Mutating a nanobody against a fungal FAR1 domain-containing protein

The target is a FAR1 domain-containing protein from Ophiocordycipitaceae: MESLFTSKFPTYEAAIQACDDVARTQGFALAIHSKRPNARSPTSVYLRCSKGRKFVSHPDESVDESKRRRTKTQMTQCPYRLSIKKTFKGMGRNWVVSGAAEKHNHEFFPANEHRKYRNEVLAKHLGDIIKAHEAGLRPVLIAAQLHSRAEEDGEVELAAISIKDINNALARHRQQQLASQTPESMPSPNLTKQV

The starting binder is a nanobody, numbered sequentially along its chain: QVQLQESGGGLVQAGGSLRLSCAASGRTISTYNMGWFRQAPGKEREFVATIGAIFGFTYYTDSVKGRFTISRDNAKNTVYLQMNSLKPDDTAVYYCAAQSPRSVNYKNEELFDYWGQGTQVTVSS

This is the structural model for those sequences.
Amino acid sequence: MESLFTSKFPTYEAAIQACDDVARTQGFALAIHSKRPNARSPTSVYLRCSKGRKFVSHPDESVDESKRRRTKTQMTQCPYRLSIKKTFKGMGRNWVVSGAAEKHNHEFFPANEHRKYRNEVLAKHLGDIIKAHEAGLRPVLIAAQLHSRAEEDGEVELAAISIKDINNALARHRQQQLASQTPESMPSPNLTKQV
Amino acid sequence: QVQLQESGGGLVQAGGSLRLSCAASGRTISTYNMGWFRQAPGKEREFVATIGAIFGFTYYTDSVKGRFTISRDNAKNTVYLQMNSLKPDDTAVYYCAAQSPRSVNYKNEELFDYWGQGTQVTVSS
């Protein structure tokens, strides 16, 4: 990661991608903590380790010991942070990565064990997953066809895609479609289309 | 029911190229996984290549990887097998076949419901 601190990036998206590539190789995941002053036109982007969130228990459920211990928390309150800041020195507008004073407080895992990296592989195939679902394939068959492809290519991240990952991706797609509609402006159903 | 007819077979020298065609009628091939199988004299029929209906993924037996390319043209209702760098061991009758788009086993001939009559490919040394 520290080798990136001497690099300059043309955009903050390019700097984020470079940080993500190193994190993927090292076995941890990054998330955007905040963009300052705002998300539309930021001059600073702050990254955290994906394990930097606090774990929140659900207080209204009495769970047996095996369920609680099987419900692994992925949150360790990891203090690892990075900053991506726009520099205005000289003639160029460049983005520079800094931070990482704090160390990770958890073990690292291969990329296929991180939801972030699985979601990136899902996004690559999302259009085809949606087409398959609209063609009537259930998520179990969609997963099986993707796994058959992963076995052919040796793509370990694609082989790790679960039926649950596919269900979650399809659910997010449906929510995005609903969020793009204005319910108050939607026309009422019209019965005149029956012929 | 789909009816399959292979064409483009023939005699070719080793190192040469040949393109097989499989024309379908009765139904569109866009809804089938389409495959090529081959049977050499005295041998059992073996898997060569399949192209999936939904994702368009391609699968090849190891001995043809990098030399053969399966493709489809849905507008012409036709599947192709481009065969390059042909070897005498590629000599066989080549069969086109179709299976359900719901199948996840693309290489097992028992799961292919529709078959062509075959076209002979002979590769001379």
């Amino acid at each position: 990661m520290e080798s990136l601190f001497t690099s300059k990036f043309p955009t903050y998206e390019a700097a984020i991608q470079a940080c993500d590539d190193v994190a993927r190789t090292q076995g941890f995941a990054l998330a955007i903590h905040s963009k300052r002053p705002n998300a539309r036109s930021p001059t600073s982007v702050y990254l955290r380790c994906s394990k930097g969130r606090k774990f929140v228990s659900h207080p209204d459920e009495s769970v047996d010991e095996s369920k609680r211990r099987r419900t692994k928390t992925q949150m360790t309150q990891c203090p690892y942070r990075l900053s991506i800041k726009k520099t205005f020195k000289g003639m160029g507008r460049n983005w520079v990565v800094s931070g990482a004073a704090e160390k990770h407080n958890h073990e690292f895992f291969p990329a296929n064990e991180h939801r972030k990296y699985r979601n990136e592989v899902l996004a690559k195939h999302l259009g085809d997953i949606i087409k398959a679902h609209e063609a009537g394939l259930r998520p179990v068959l969609i997963a099986a066809q993707l796994h058959s492809r992963a076995e052919e290519d040796g793509e370990v991240e694609l082989a790790a895609i679960s039926i649950k990952d596919i269900n979650n991706a399809l659910a997010r797609h449906r929510q995005q479609q609903l969020a793009s509609q204005t319910p108050e402006s939607m026309p009422s159903p019209n019965l005149t289309k029956q012929v | 029911q789909v009816q399959l007819q292979e064409s483009g077979g023939g005699l070719v020298q080793a190192g040469g190229s040949l393109r097989l065609s499989c024309a379908a009628s009765g139904r569109t091939i866009s809804t089938y996984n389409m495959g090529w199988f081959r049977q050499a004299p005295g041998k059992e029929r073996e898997f060569v290549a399949t192209i999936g209906a939904i994702f368009g993924f391609t699968y090849y037996t190891d001995s043809v990887k990098g030399r053969f390319t399966i493709s489809r043209d849905n507008a012409k209702n036709t599947v192709y097998l481009q065969m390059n760098s042909l070897k005498p061991d590629d000599t066989a009758v080549y069969y086109c076949a179709a299976q359900s788009p719901r199948s996840v086993n693309y290489k097992n001939e028992e799961l292919f419901d529709y078959w062509g009559q075959g076209t002979q490919v002979t590769v001379s040394s």

Every structure and binding effect here is a model's prediction, not a measurement.

The first step, I54P/V104A/Y106V, is predicted to weaken binding. In the starting design, which serves as the parent, Ile54 in the CDR2 loop rests against target Ala132 and Leu137. In the CDR3 loop, Val104 meets target Ala144 and Gln145, and Tyr106 meets target Ser148. The variant cannot be placed reliably on the target. All three mutations trim packing surface, and proline also restricts the backbone, but their effects cannot be separated.

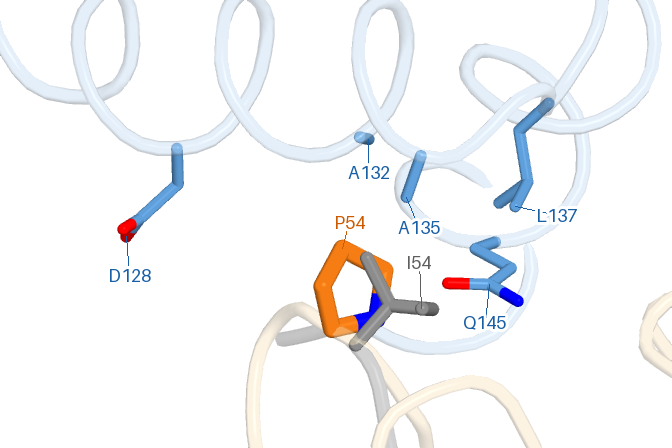
I54P near target Ala132 and Leu137, with the old side chain gray, the new one orange and target residues blue. Each close-up shows one of several predicted models, with close polar atoms joined by dashes; the discussion ignores those that don't recur across predictions.

On its own, V104T is also predicted to weaken binding. Threonine keeps valine's branched shape but trades a methyl group for a hydroxyl. Its position is uncertain, though the result suggests that the helix surface around target Ala144 and Gln145 prefers a nonpolar partner.

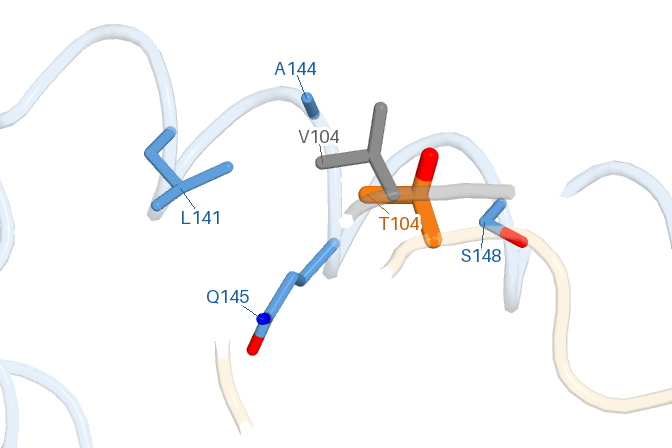
V104T beside target Leu141, Ala144, Gln145 and Ser148.

Next comes T58Y in CDR2, which is predicted to weaken binding sharply. The parent's Thr58 makes a backbone hydrogen bond to target Arg149, while the variant has no dependable pose. Tyrosine has the same backbone atoms, so the cost may be indirect: the compact, branched threonine could help keep this strand aligned.

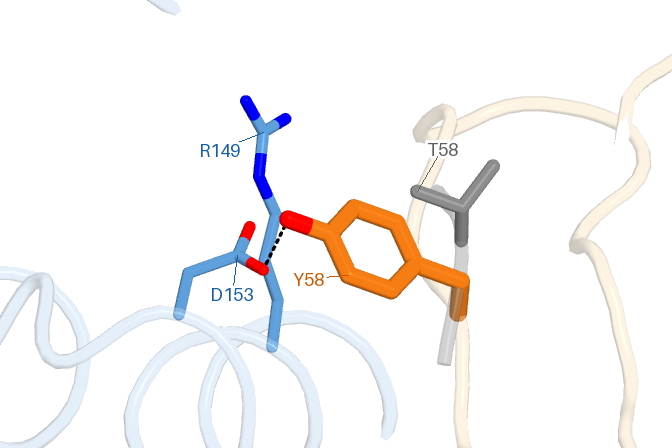
T58Y with target Arg149 and Asp153.

The combination T58A/Y59I/R102Y is predicted to weaken binding greatly. Besides replacing Thr58, it removes the binder's Tyr59 ring from target Arg149 and Glu152. It also replaces Arg102 in CDR3, which hydrogen bonds to the backbone of target Gly136. With the new contacts unresolved, any of these changes could be responsible.

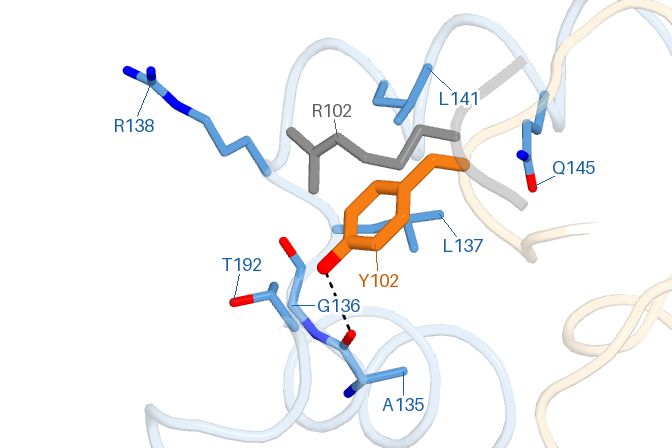
R102Y near target Gly136, Leu137, Leu141 and Gln145.

With F55H/F57L/Y59L, binding is predicted to weaken substantially. The parent's Phe55 nestles among target Asp128, Ile129, Ala132, Gln145 and Leu146, while its Phe57 covers target Leu146 and Arg149. No trustworthy complex emerges for the variant. Histidine is smaller and more polar than phenylalanine, and leucine lacks a flat face, so CDR2 may need broad aromatic rings against these helices.

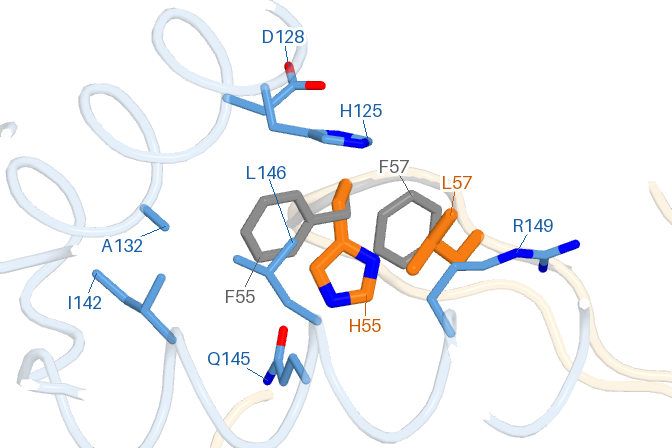
F55H/F57L laid onto the parent's pose, near target Asp128, Ala132, Leu146 and Arg149.

Y59R/R102I is predicted to weaken binding by a wide margin, and leaves the binder's placement unclear. Arginine at binder position 59 could pair with target Glu152, but it also brings a positive charge close to target Arg149. Isoleucine at binder position 102 has no side-chain donor for the hydrogen bond to target Gly136. Either could contribute.

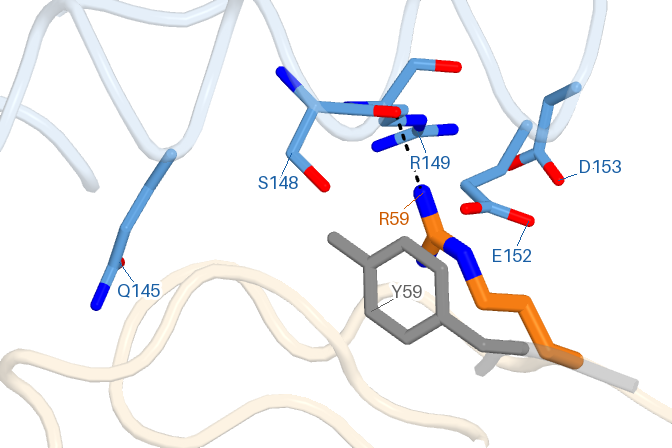
Y59R beside target Ser148, Arg149, Glu152 and Asp153.

The step F57V/Y59A/P101L is predicted to weaken binding severely. Both binder rings that lie against target Arg149 shrink to small aliphatic groups. In CDR3, leucine replaces Pro101, whose backbone hydrogen bonds to target Gln145. Lost packing is a plausible cause, although there is no reliable structure to check it against.

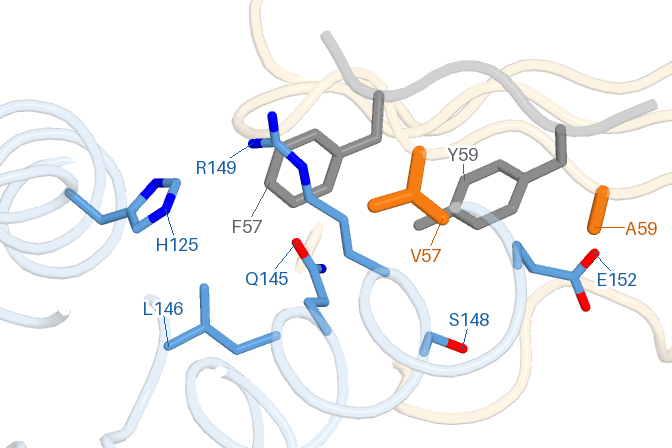
F57V/Y59A with target Leu146, Arg149 and Glu152.

A single CDR3 mutation, K107M, is predicted to weaken binding greatly. The parent's Lys107 forms a salt bridge with target Glu152. Methionine has a similar reach but no charge, and the variant finds no well-defined fit. Since nothing else is mutated, the positive charge appears important here.

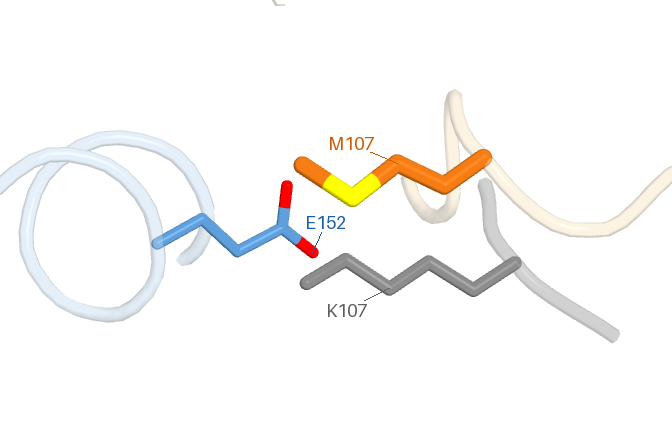
K107M beside target Glu152.

For F57Y/Y106N, the prediction is much weaker binding. One mutation adds a hydroxyl to the binder ring lying on target Leu146 and Arg149, where it might lack a hydrogen-bonding partner. The other swaps the ring against target Ser148 for a short amide. The resulting pose is too uncertain to show which matters more.

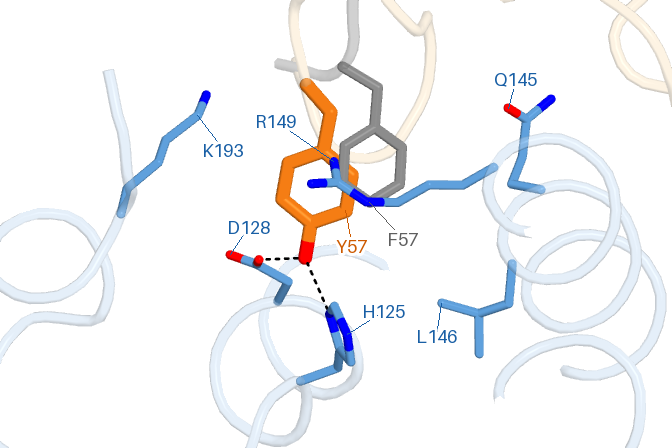
F57Y among target His125, Asp128, Leu146 and Arg149.

T58W/Y59L is predicted to weaken binding markedly. Both parent residues engage target Arg149, one through a backbone hydrogen bond and the other through its ring, and neither replacement can be located with confidence. Adding a ring at binder position 58 does not seem to offset losing one at 59, perhaps because neighboring side chains on a strand point in opposite directions.

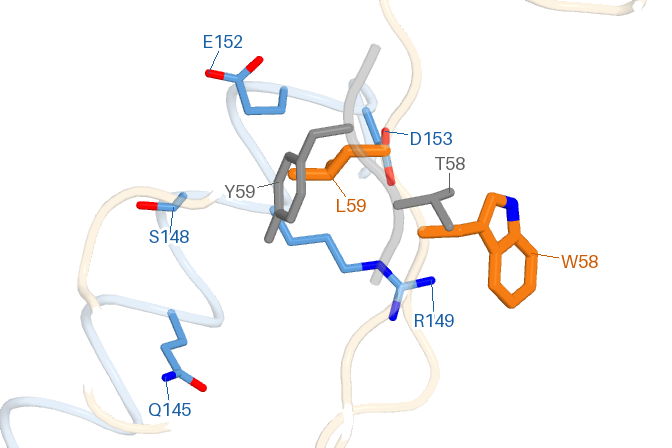
T58W/Y59L near target Arg149, Glu152 and Asp153.

The pair I54Y/F57W is predicted to strengthen binding. Binder Tyr54 keeps isoleucine's contacts with target Ala132 and Leu137 and extends to target Lys131 and Ala135. Binder Trp57 still covers target Leu146 and Arg149 and now reaches His125 as well. The larger aromatics probably bury more of the helical surface, though neither is tested alone. This variant becomes the parent.

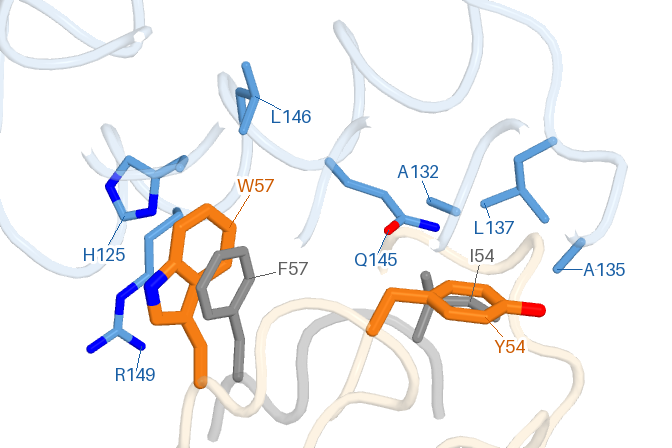
I54Y/F57W with target His125, Ala132, Ala135, Leu137, Leu146 and Arg149.

On that parent, Y54K/Y59Q/P101L is predicted to weaken binding sharply. Lysine puts a charge where binder Tyr54 meets a mostly nonpolar patch, bordered by the like-charged target Lys131. Glutamine removes the ring against target Arg149 and Glu152, and leucine may disturb the loop that bonds to target Gln145. These remain inferences, as the variant has no settled orientation.

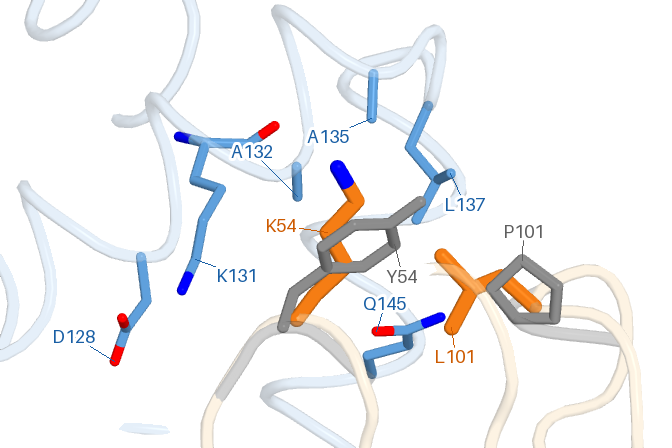
Y54K/P101L laid onto the parent's pose, near target Lys131, Ala132, Leu137 and Gln145.

Binding is predicted to strengthen with P101G. Glycine keeps the backbone hydrogen bond to target Gln145, while binder Arg102 gains a contact with target Leu137 and binder Trp57 loses its contact with target His125. That exchange does not clearly explain the gain. Glycine may let CDR3 adopt a shape that proline or leucine would resist. The mutation is carried forward.

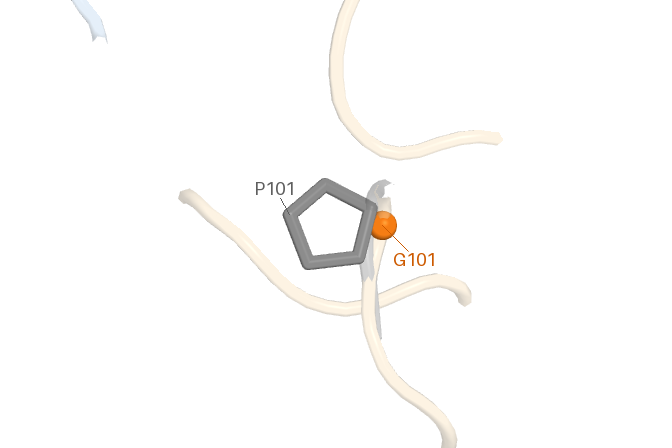
P101G, with no target residue close enough to be drawn.

T31D/R102A/L111Y is predicted to strengthen binding. Binder Arg102 lies against target Leu137 and Leu141; Ala102 keeps the former contact and adds a backbone hydrogen bond to target Gln145. In CDR1, Asp31 just grazes target Ala135, where threonine has no lasting contact, and CDR3 position 111 has none before or after.

Elsewhere, binder Trp57 regains target His125, and framework Lys65 recovers the salt bridge to target Glu152 seen in the starting design. Binder Phe55 loses its contact with target Gln145, and binder Val104 loses a backbone hydrogen bond to target Ser148. A smaller residue at 102 may let the loop sit closer, but no single mutation can take the credit. All three join the parent.

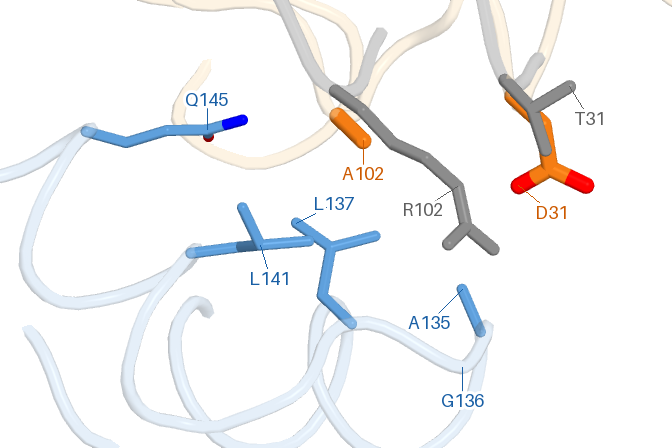
R102A/T31D near target Ala135, Leu137, Leu141 and Gln145.

With Y54L/V104R/D113Q, binding is predicted to weaken greatly, and the variant's contacts cannot be assigned. Leucine offers less surface than the parent's Tyr54 to target Ala132, Ala135 and Leu137. Arginine is probably too long and polar for the place binder Val104 occupies against target Ala144, Gln145 and Ser148. Asp113 in CDR3 makes no consistent target contact, though an indirect effect is possible.

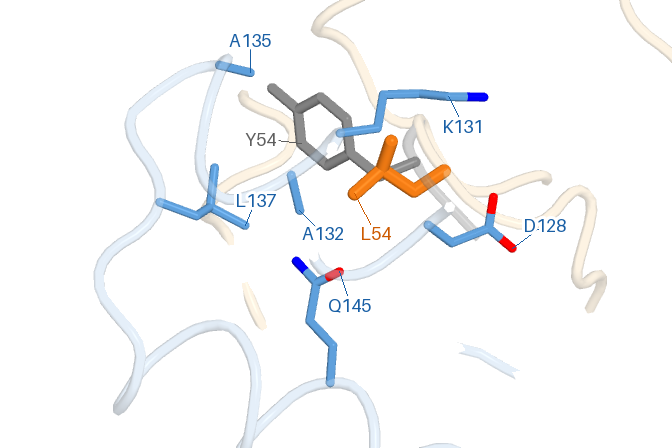
Y54L laid onto the parent's pose, near target Ala132, Ala135 and Leu137.

The best design therefore carries T31D/I54Y/F57W/P101G/R102A/L111Y. It is predicted to bind far more strongly than the starting nanobody, and its interface is modelled with moderate confidence.

Its sequence is: QVQLQESGGGLVQAGGSLRLSCAASGRTISDYNMGWFRQAPGKEREFVATIGAYFGWTYYTDSVKGRFTISRDNAKNTVYLQMNSLKPDDTAVYYCAAQSGASVNYKNEEYFDYWGQGTQVTVSS

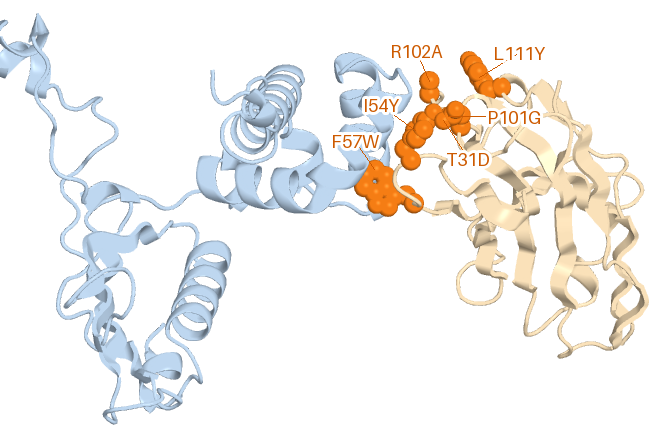
The whole final complex, with the target pale blue, the binder pale orange and side chains that differ from the start as orange spheres.

Against this target, the predictions favor an aromatic CDR2. Binder Tyr54 covers target Ala132, Ala135 and Leu137, and Phe55 meets target Asp128, Ile129 and Leu146. Binder Trp57 spans target His125, Leu146, Arg149 and Leu158, while Tyr59 lies along target Arg149 and Glu152. Between those two rings, threonine is favored at 58, with its backbone bond to target Arg149.

In CDR3, the predictions favor glycine at 101 and accommodate alanine at 102, both bonding through the backbone to target Gln145. They also favor a compact, nonpolar valine at 104 and a positive lysine at 107, which joins framework Lys65 in pairing with target Glu152.

The clearest things to avoid, each tested alone, are a bulky tyrosine at binder position 58, a polar threonine at 104 and loss of the charge at 107. Trading CDR2 rings for aliphatic or charged side chains also looks unfavorable. Every variant lacking Tyr59 is predicted to bind much more weakly, although each carries other mutations too.